# Nanobody variants against Type IV secretion protein Rhs

The target is Type IV secretion protein Rhs from Enterobacterales.

Target sequence: MQEGTLRLLTSGELRLARELFHDAINYAKVWIHCDSYLPFGLQQPQRVMAPNGEIYFRSYNYCADFSLADIVRQHLFMHEMTHVWQFQKSYNVRLHGLFFL

Starting nanobody: QVQLVESGGGMVQPGGSLRLSCAASGFTFSDYDMSWVRRAPGKGPEWVSTINSIDGYTSYADSVKGRFTISRDNAKNTLYLQMNSLKPEDTALYYCATGGSRRGRKDHHWGQGTQVTVSS

This is the structural model for those sequences.
């Protein structure tokens, strides 16, 4: 896959994520990038990052559909979905806190 | 027009401190993760630190952990880097940059940089 692409979760990836996270994630906001999160391609090729609720794979680790990949890559995907879940949980708490100021 | 303007660089002796600033305009600063990147003489760019747009979560390159502190003031559209215990190896041109591509590769913006020189 050429870097610079952006997609939502596949139906298979949704099934995997829902087994653990159910409705705790707003999946419509989860974007998968084949690209560097850091400027000028500074994200190391083997590093995966999910610092803003979206997941950034370099071409080294990227799969068009992680649900069809081997167990190592499926585990990698699910690990990054945990960061997505933590981001979304933190964001929702801050929004409610702002309204109670 | 998106604009990032770094300032606060200068010459300092080893062990000294500097505080860099990056003034942002032309975009909604509070929506963007922000990074500091540096370029030492004769070397390629090196990531230094990133701060999250939402909760202010910070991350650092190993070479600067414990010495540098990234922060932001969204009310002033300004990113900061507090640099303490400076070493000659920290000599570089320091850029602020927007974080990762948002729905495309064209969201990366840089300033022109501010020079930091650490020498005795």
């Amino acid at each position: 896959m050429q870097e610079g692409t952006l997609r939502l979760l596949t139906s298979g990836e949704l099934r995997l994520a829902r087994e653990l996270f159910h409705d705790a994630i707003n999946y419509a906001k989860v974007w998968i990038h084949c690209d560097s999160y850091l400027p000028f391609g500074l994200q190391q090729p083997q590093r995966v990052m999910a610092p803003n609720g979206e997941i950034y794979f370099r071409s080294y680790n990227y799969c068009a559909d992680f649900s069809l990949a081997d167990i190592v890559r499926q585990h990698l995907f699910m690990h990054e979905m945990t960061h997505v879940w933590q981001f979304q949980k933190s964001y929702n708490v801050r929004l409610h806190g702002l309204f109670f100021l | 027009q998106v604009q990032l303007v770094e300032s606060g660089g200068g010459m300092v002796q080893p062990g000294g401190s500097l505080r860099l600033s990056c003034a942002a305009s032309g975009f909604t600063f509070s929506d963007y993760d922000m990074s500091w990147v540096r370029r030492a003489p004769g070397k390629g760019p090196e990531w230094v630190s990133t701060i999250n747009s939402i909760d202010g979560y910070t991350s650092y390159a190993d070479s600067v952990k414990g010495r540098f502190t990234i922060s932001r003031d969204n009310a002033k559209n300004t990113l900061y880097l507090q640099m303490n215990s400076l070493k000659p190896e920290d000599t570089a041109l320091y850029y602020c940059a927007t974080g990762g591509s948002r729905r495309g590769r064209k969201d990366h913006h840089w300033g022109q940089g501010t020079q930091v020189t650490v020498s005795s």

All structures and binding outcomes here are computed predictions rather than measurements.

## S101D + R103K + R105I

S101D + R103K + R105I scores below the starting nanobody, which remains the baseline. In the baseline's CDR3 loop, S101 hydrogen-bonds to target D35 and Y56, while R103 lies against target W31 and forms a salt bridge with target E54. The variant cannot be placed reliably. Repulsion between the new aspartate and target D35 is one possible cause.

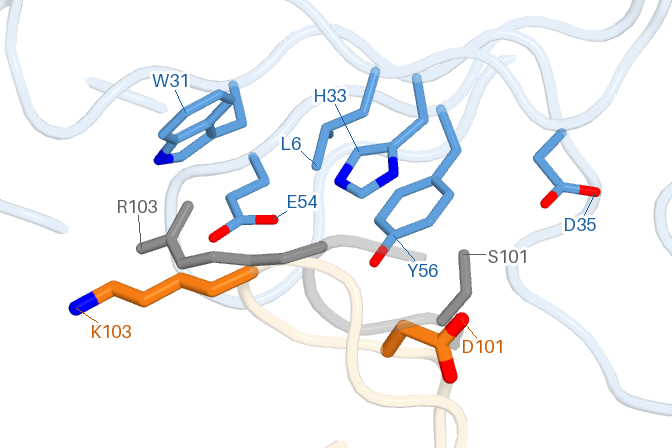
S101D and R103K near target W31, D35, E54 and Y56, with old side chains gray, new ones orange and target residues blue. Only one of the repeated predictions is pictured each time, with dashes for its possible hydrogen bonds; the text follows the consensus of the predictions, so the two can differ.

## D33N + A97Y + R105H

With D33N + A97Y + R105H, the design scores below the baseline. Before replacement, binder D33 hydrogen-bonds to target Y37, and binder A97 sits against target P39. No dependable complex is predicted afterward. Losing the charge or crowding the proline with a tyrosine could each contribute.

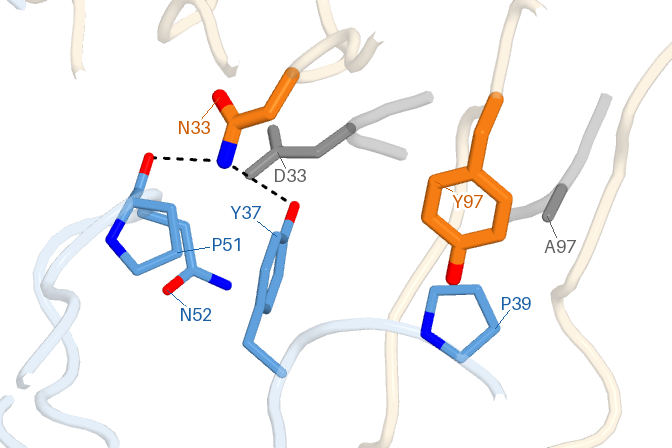
D33N and A97Y beside target Y37 and P39.

## T50Y + H108M

T50Y + H108M also scores below the baseline. Binder T50 originally grazes target Y37 and L38, and binder H108 rests on target P39. The variant's placement is uncertain, so a lack of room for tyrosine is only an inference.

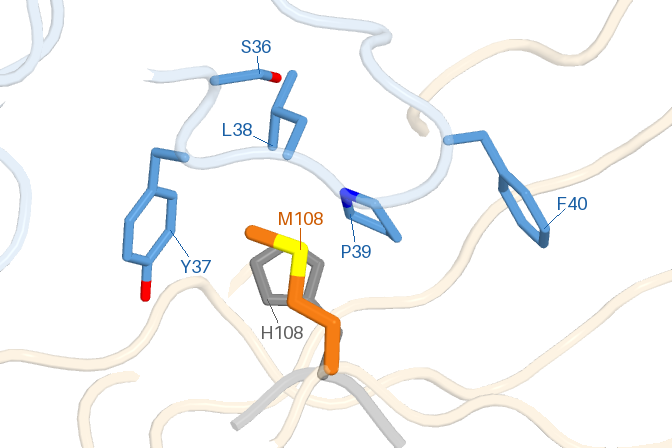
H108M beside the target loop from S36 to F40.

## I54Y + D55W + S101I

I54Y + D55W + S101I scores about level with the baseline and is not kept. Binder Y54 retains contact with F87 and Y91 of the target helix, and binder W55 covers its S90 and R94. Binder I101 loses the hydrogen bond to target D35 but keeps the backbone bond to target Y56, while binder R102 gains one to the backbone of target N52. Gains and losses may cancel.

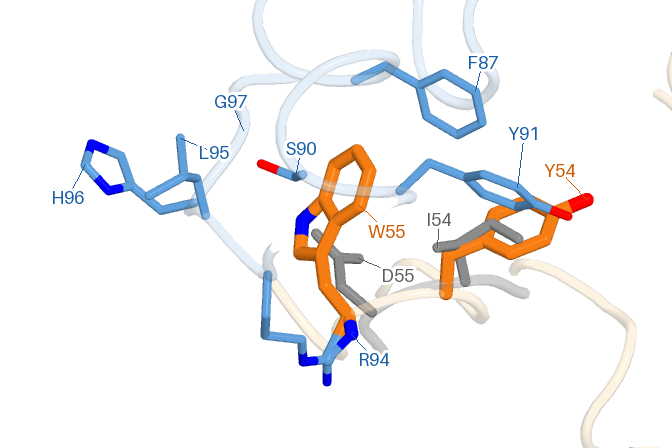
I54Y and D55W with target F87, S90, Y91 and R94.

## I54D + S101E + R103I

The design carrying I54D + S101E + R103I scores below the baseline and has no trustworthy bound position. It puts a charge where binder I54 meets the rings of target F87 and Y91, adds an acid near target D35, and removes the salt-bridge partner of target E54. Any of these might hurt.

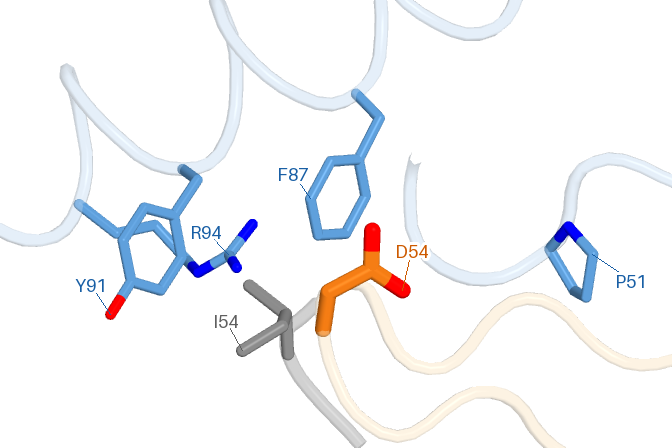
I54D near target P51, F87, Y91 and R94.

## G99M + S101N + R103L

G99M + S101N + R103L roughly ties with the baseline, which stays. Where binder G99 only brushes target Y37, methionine spreads over Y37, L38 and P39. Binder N101 and L103, however, keep only faint contacts in place of the hydrogen bonds and salt bridge, perhaps offsetting the added packing.

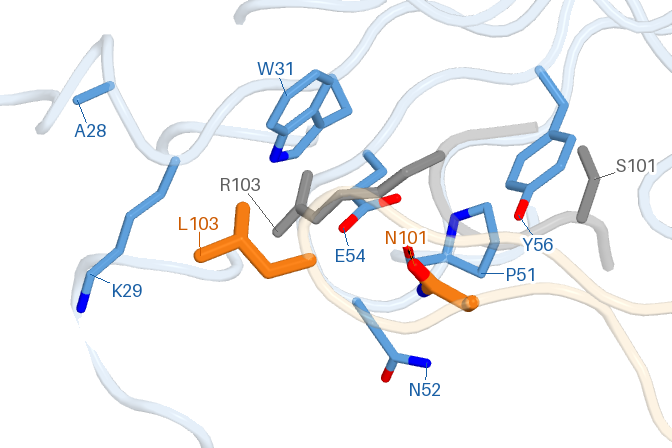
S101N and R103L near target W31, E54 and Y56, with the old binder overlaid on the new pose.

## T98V + R103V

T98V + R103V scores below the baseline. Binder T98 has only marginal contact with target P39, whereas binder R103 engages target W31 and E54. A short, neutral valine cannot reproduce arginine's reach or charge, but without a reliable complex the cause stays open.

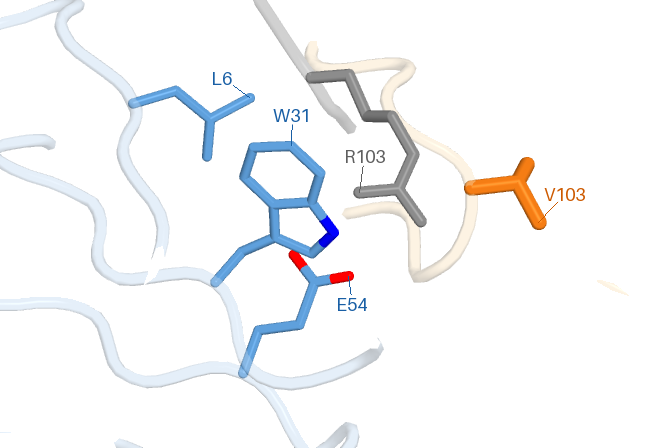
R103V near target L6, W31 and E54, overlaid on the earlier design's pose.

## D33Q + T50L + S101K

Together, D33Q + T50L + S101K score below the baseline. The replacements alter the binder side chains that hydrogen-bond to target Y37 and D35, and add bulk near target L38. The prediction is too uncertain to show what takes the place of those contacts.

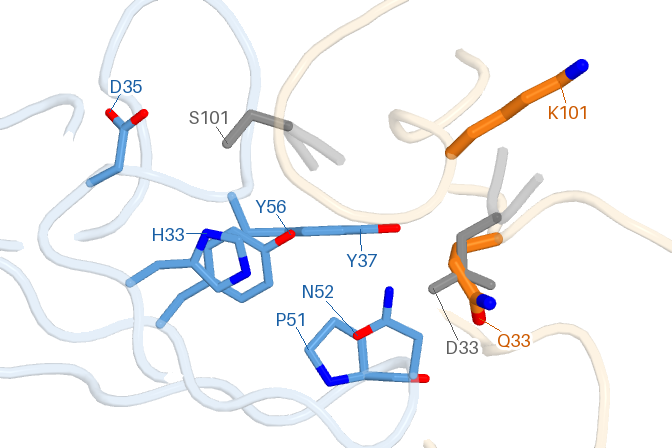
D33Q and S101K with target D35, Y37, N52 and Y56.

## N52T + D55G

N52T + D55G scores far above the baseline and replaces it. In CDR2, position 52 trades a hydrogen bond to the backbone of target P51 for packing against that proline, which binder Y57 now also contacts. Position 55 trades packing against target R94 for a backbone hydrogen bond to it. Glycine's flexibility may let the loop settle better, though neither replacement is tested alone.

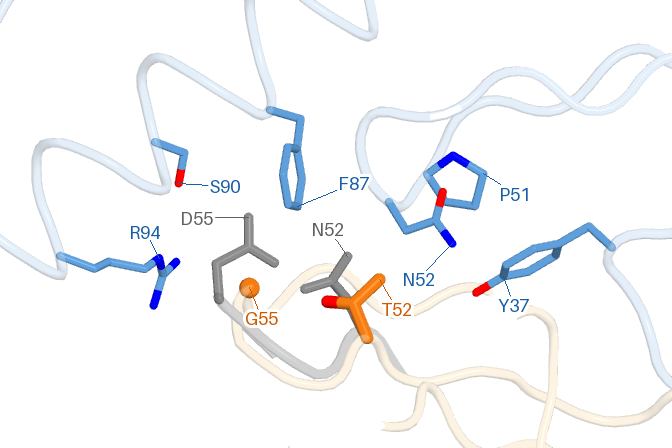
N52T and D55G beside target P51, F87 and R94.

## D33N + K106R

D33N + K106R scores far below the new baseline, with no credible binding arrangement. Binder K106 only skims target G4, and arginine preserves its charge. Suspicion therefore falls on binder D33, the partner of target Y37, which is also replaced in two earlier designs that score lower.

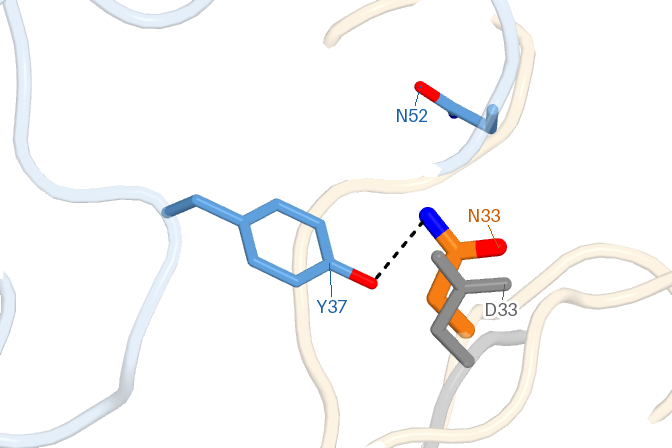
D33N beside target Y37 and N52.

## I54V + T98L + R103Y

With I54V + T98L + R103Y, the design scores far below the baseline. There, binder I54 contacts target Y91 and R94, binder T98 grazes target P39, and binder R103 contacts target W31 and E54. The variant cannot be positioned with confidence, so contacts do not identify the cause.

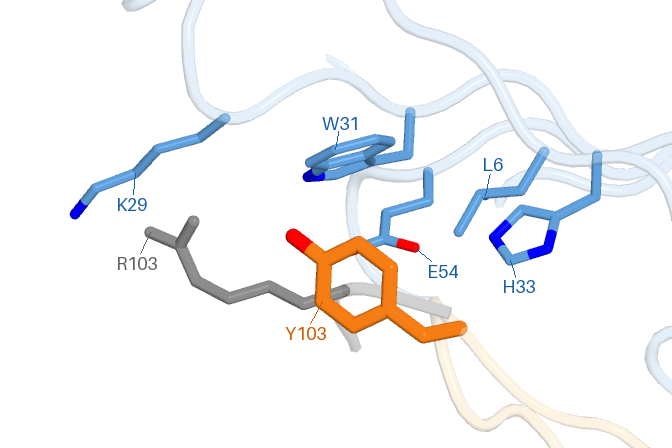
R103Y near target W31, H33 and E54, overlaid on the earlier design's pose.

## I54L + G55L + R103S

I54L + G55L + R103S scores about the same as the baseline and is not carried forward. Both leucines lie against target F87 and Y91, and binder L55 also reaches target S90 and R94. Binder S103 keeps the backbone bond to target E54 but gives up target W31, and binder Y57 loses its packing against target P51. Wider coverage of the helix may just balance these losses.

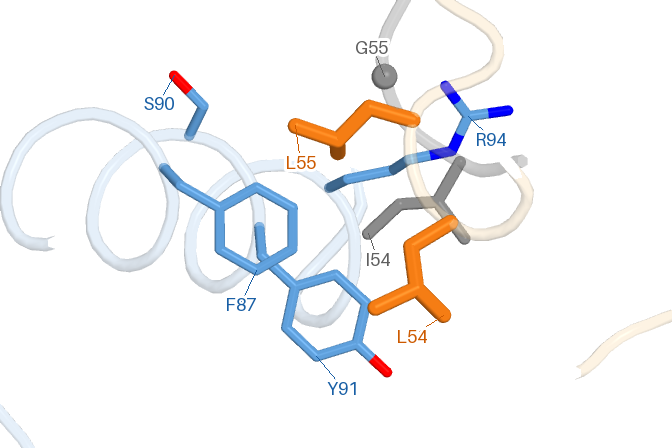
I54L and G55L with target F87, S90, Y91 and R94.

## G56S + G99A

G56S + G99A scores above the baseline, and both replacements are kept. Two glancing glycine contacts become packing contacts: binder S56 against target R94, and binder A99 against target Y37. Binder R102 also meets target N52. Small side chains plausibly fill gaps or stiffen the loops.

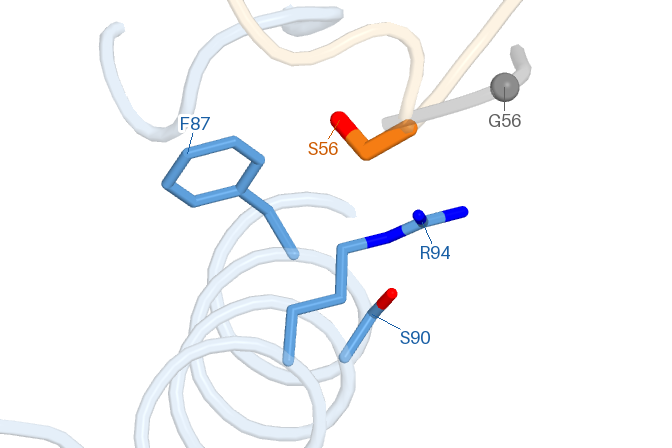
G56S near target F87, S90 and R94.

## T52N + G55E + H108V

T52N + G55E + H108V scores above the baseline and takes its place. Binder N52 regains its hydrogen bond to the backbone of target P51. Binder E55 makes no consistent contact, and binder V108 only brushes target P39 and F40. The benefit may be partly indirect: binder W47 now meets target R47, binder I54 meets target F87, and binder K106 forms a salt bridge with target D35.

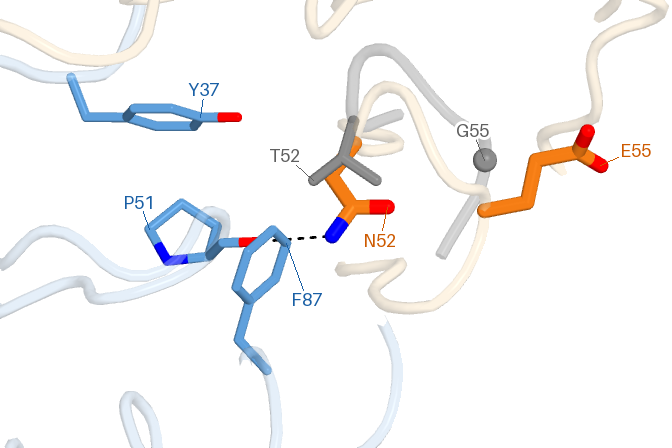
T52N and G55E with target Y37, P51 and F87.

## I54W + R103Y

The I54W + R103Y design scores below the baseline. Binder W54 still covers target F87, Y91 and R94, losing S90 but adding a backbone bond to R94. Binder Y103 preserves the contacts with target W31 and E54. These small differences do not clearly explain the drop.

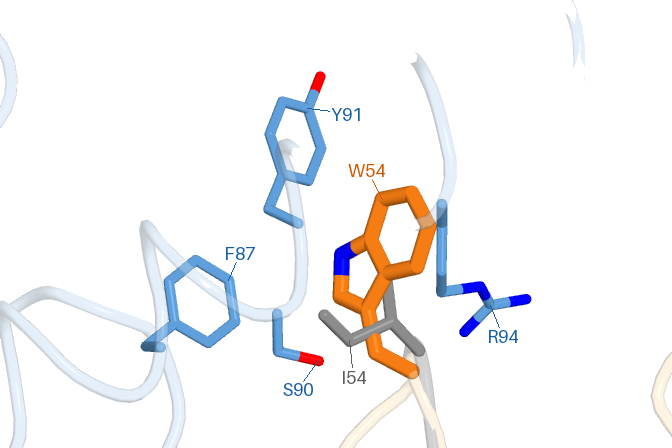
I54W beside target F87, S90, Y91 and R94.

## Y57I + R102N + R103L

Y57I + R102N + R103L scores below the baseline. Binder I57 still touches target P51, but binder N102 loses the arginine's packing against target N52, E54 and F87. Binder L103 leaves target W31 and scarcely reaches target E54. Removing two long, positive side chains near that glutamate is a plausible cost.

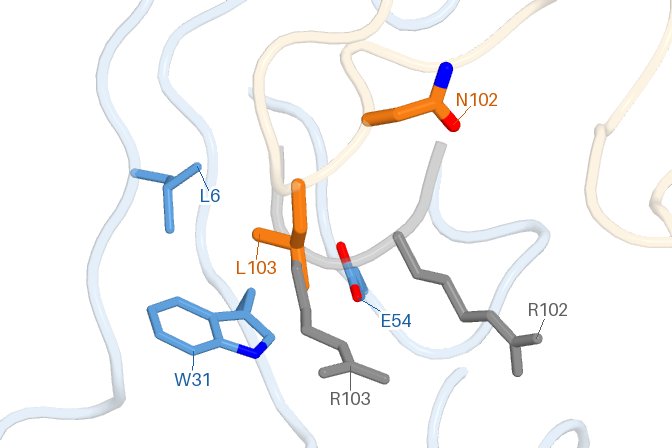
R102N and R103L near target L6, W31 and E54, with the old binder overlaid on the new pose.

## N52L + G100S

N52L + G100S scores far below the baseline. Binder S100 keeps the backbone bond to target Y37 and adds packing against target Y37 and Y56. Binder L52 loses the hydrogen bond to target P51, while binder W47 and Y57 lose their packing against target R47 and P51, respectively. Leucine may fit this site poorly, though the serine could also shift the interface.

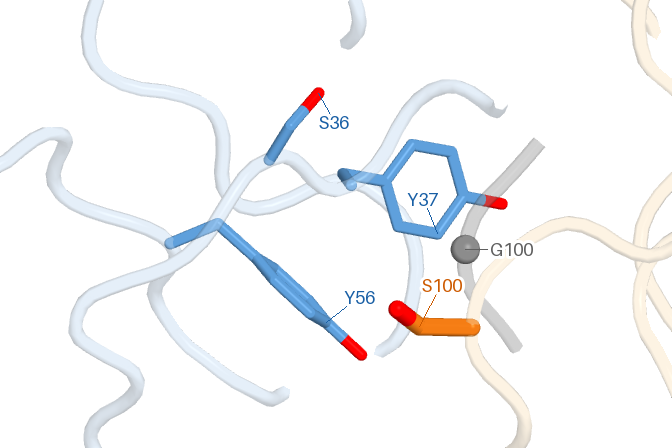
G100S beside target S36, Y37 and Y56.

## Y57I + T98V

With Y57I + T98V, the design scores below the baseline. Binder I57 still lies against target P51, and binder V98 still grazes target P39. Elsewhere, binder R102 gains a salt bridge to target E54 but leaves target N52 and F87, and binder W47 loses target R47. Any explanation from contacts is therefore indirect.

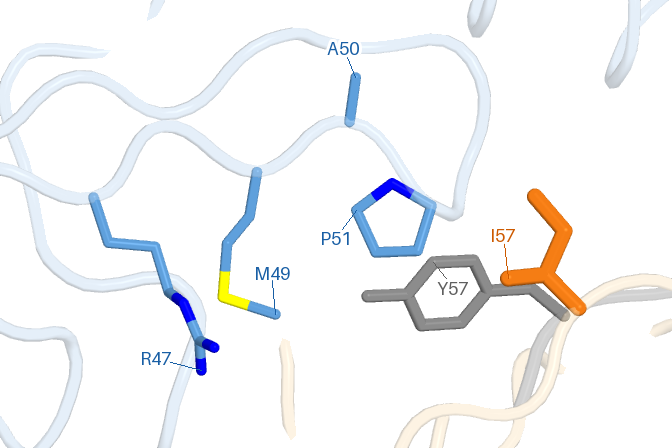
Y57I near target R47, M49 and P51.

## S35L + N52Q

S35L + N52Q scores far below the baseline. Binder S35 sits against target P39 beforehand, and binder N52 bonds to the backbone of target P51. Both replacements are larger and may crowd these prolines, but there is no reliable complex in which to check.

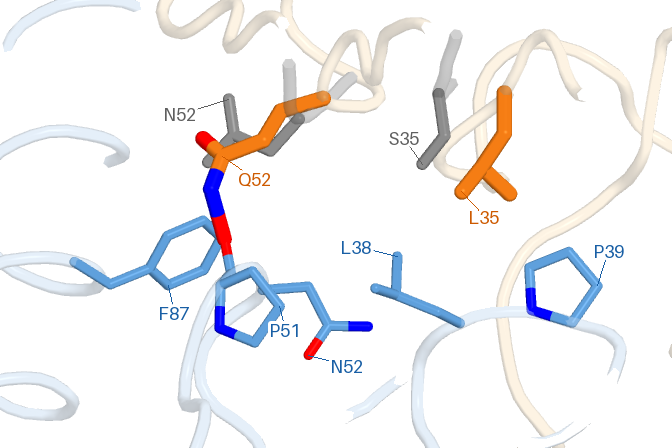
S35L and N52Q with target L38, P39, P51 and F87.

## D55E + G56S + G99A + H108V

The best design overall is the baseline established by T52N + G55E + H108V. It differs from the start by D55E + G56S + G99A + H108V and scores far above it, with a moderately confident predicted interface.

Final sequence: QVQLVESGGGMVQPGGSLRLSCAASGFTFSDYDMSWVRRAPGKGPEWVSTINSIESYTSYADSVKGRFTISRDNAKNTLYLQMNSLKPEDTALYYCATAGSRRGRKDVHWGQGTQVTVSS

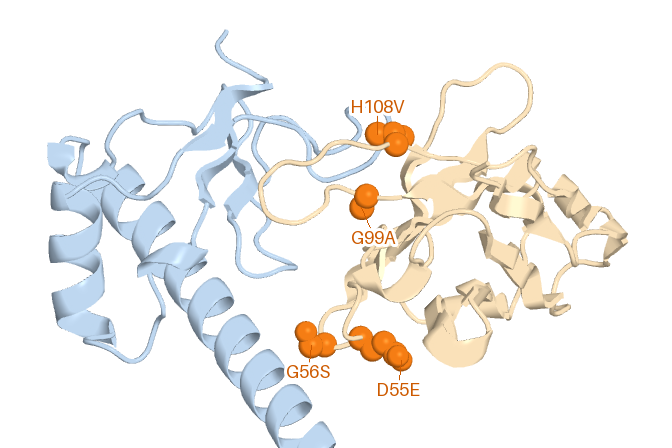
The whole final complex, with the target pale blue, the binder pale orange and side chains that differ from the start as orange spheres.

## What the predictions favor

The predictions favor close coverage of the target loop containing Y37, L38, P39, F40 and L42. The binder's framework supplies hydrophobic V37, P45, W47 and W110, alongside its small S35, T50, A97 and A99. Binder D33 and the backbone of binder G100 hydrogen-bond to target Y37.

Near target P51, they favor asparagine or threonine at binder position 52 and tyrosine at 57. The target helix suits a hydrophobic residue at binder position 54, where no alternative tried improves on isoleucine. Binder position 55 accepts varied side chains, and serine at 56 and valine at 108 accompany gains.

In CDR3, long, positive side chains are favored: R102 and R103 lie around target E54, and K106 pairs with target D35. Arginine at 103 is not essential, since leucine and serine each appear in a tied design.

Because replacements come in groups, the warnings are inferences. The predictions argue against replacing binder D33 or Y57, adding bulk at 35, 50, 52 or 97, making 98 hydrophobic, placing an acid at 54, or putting either charge at 101.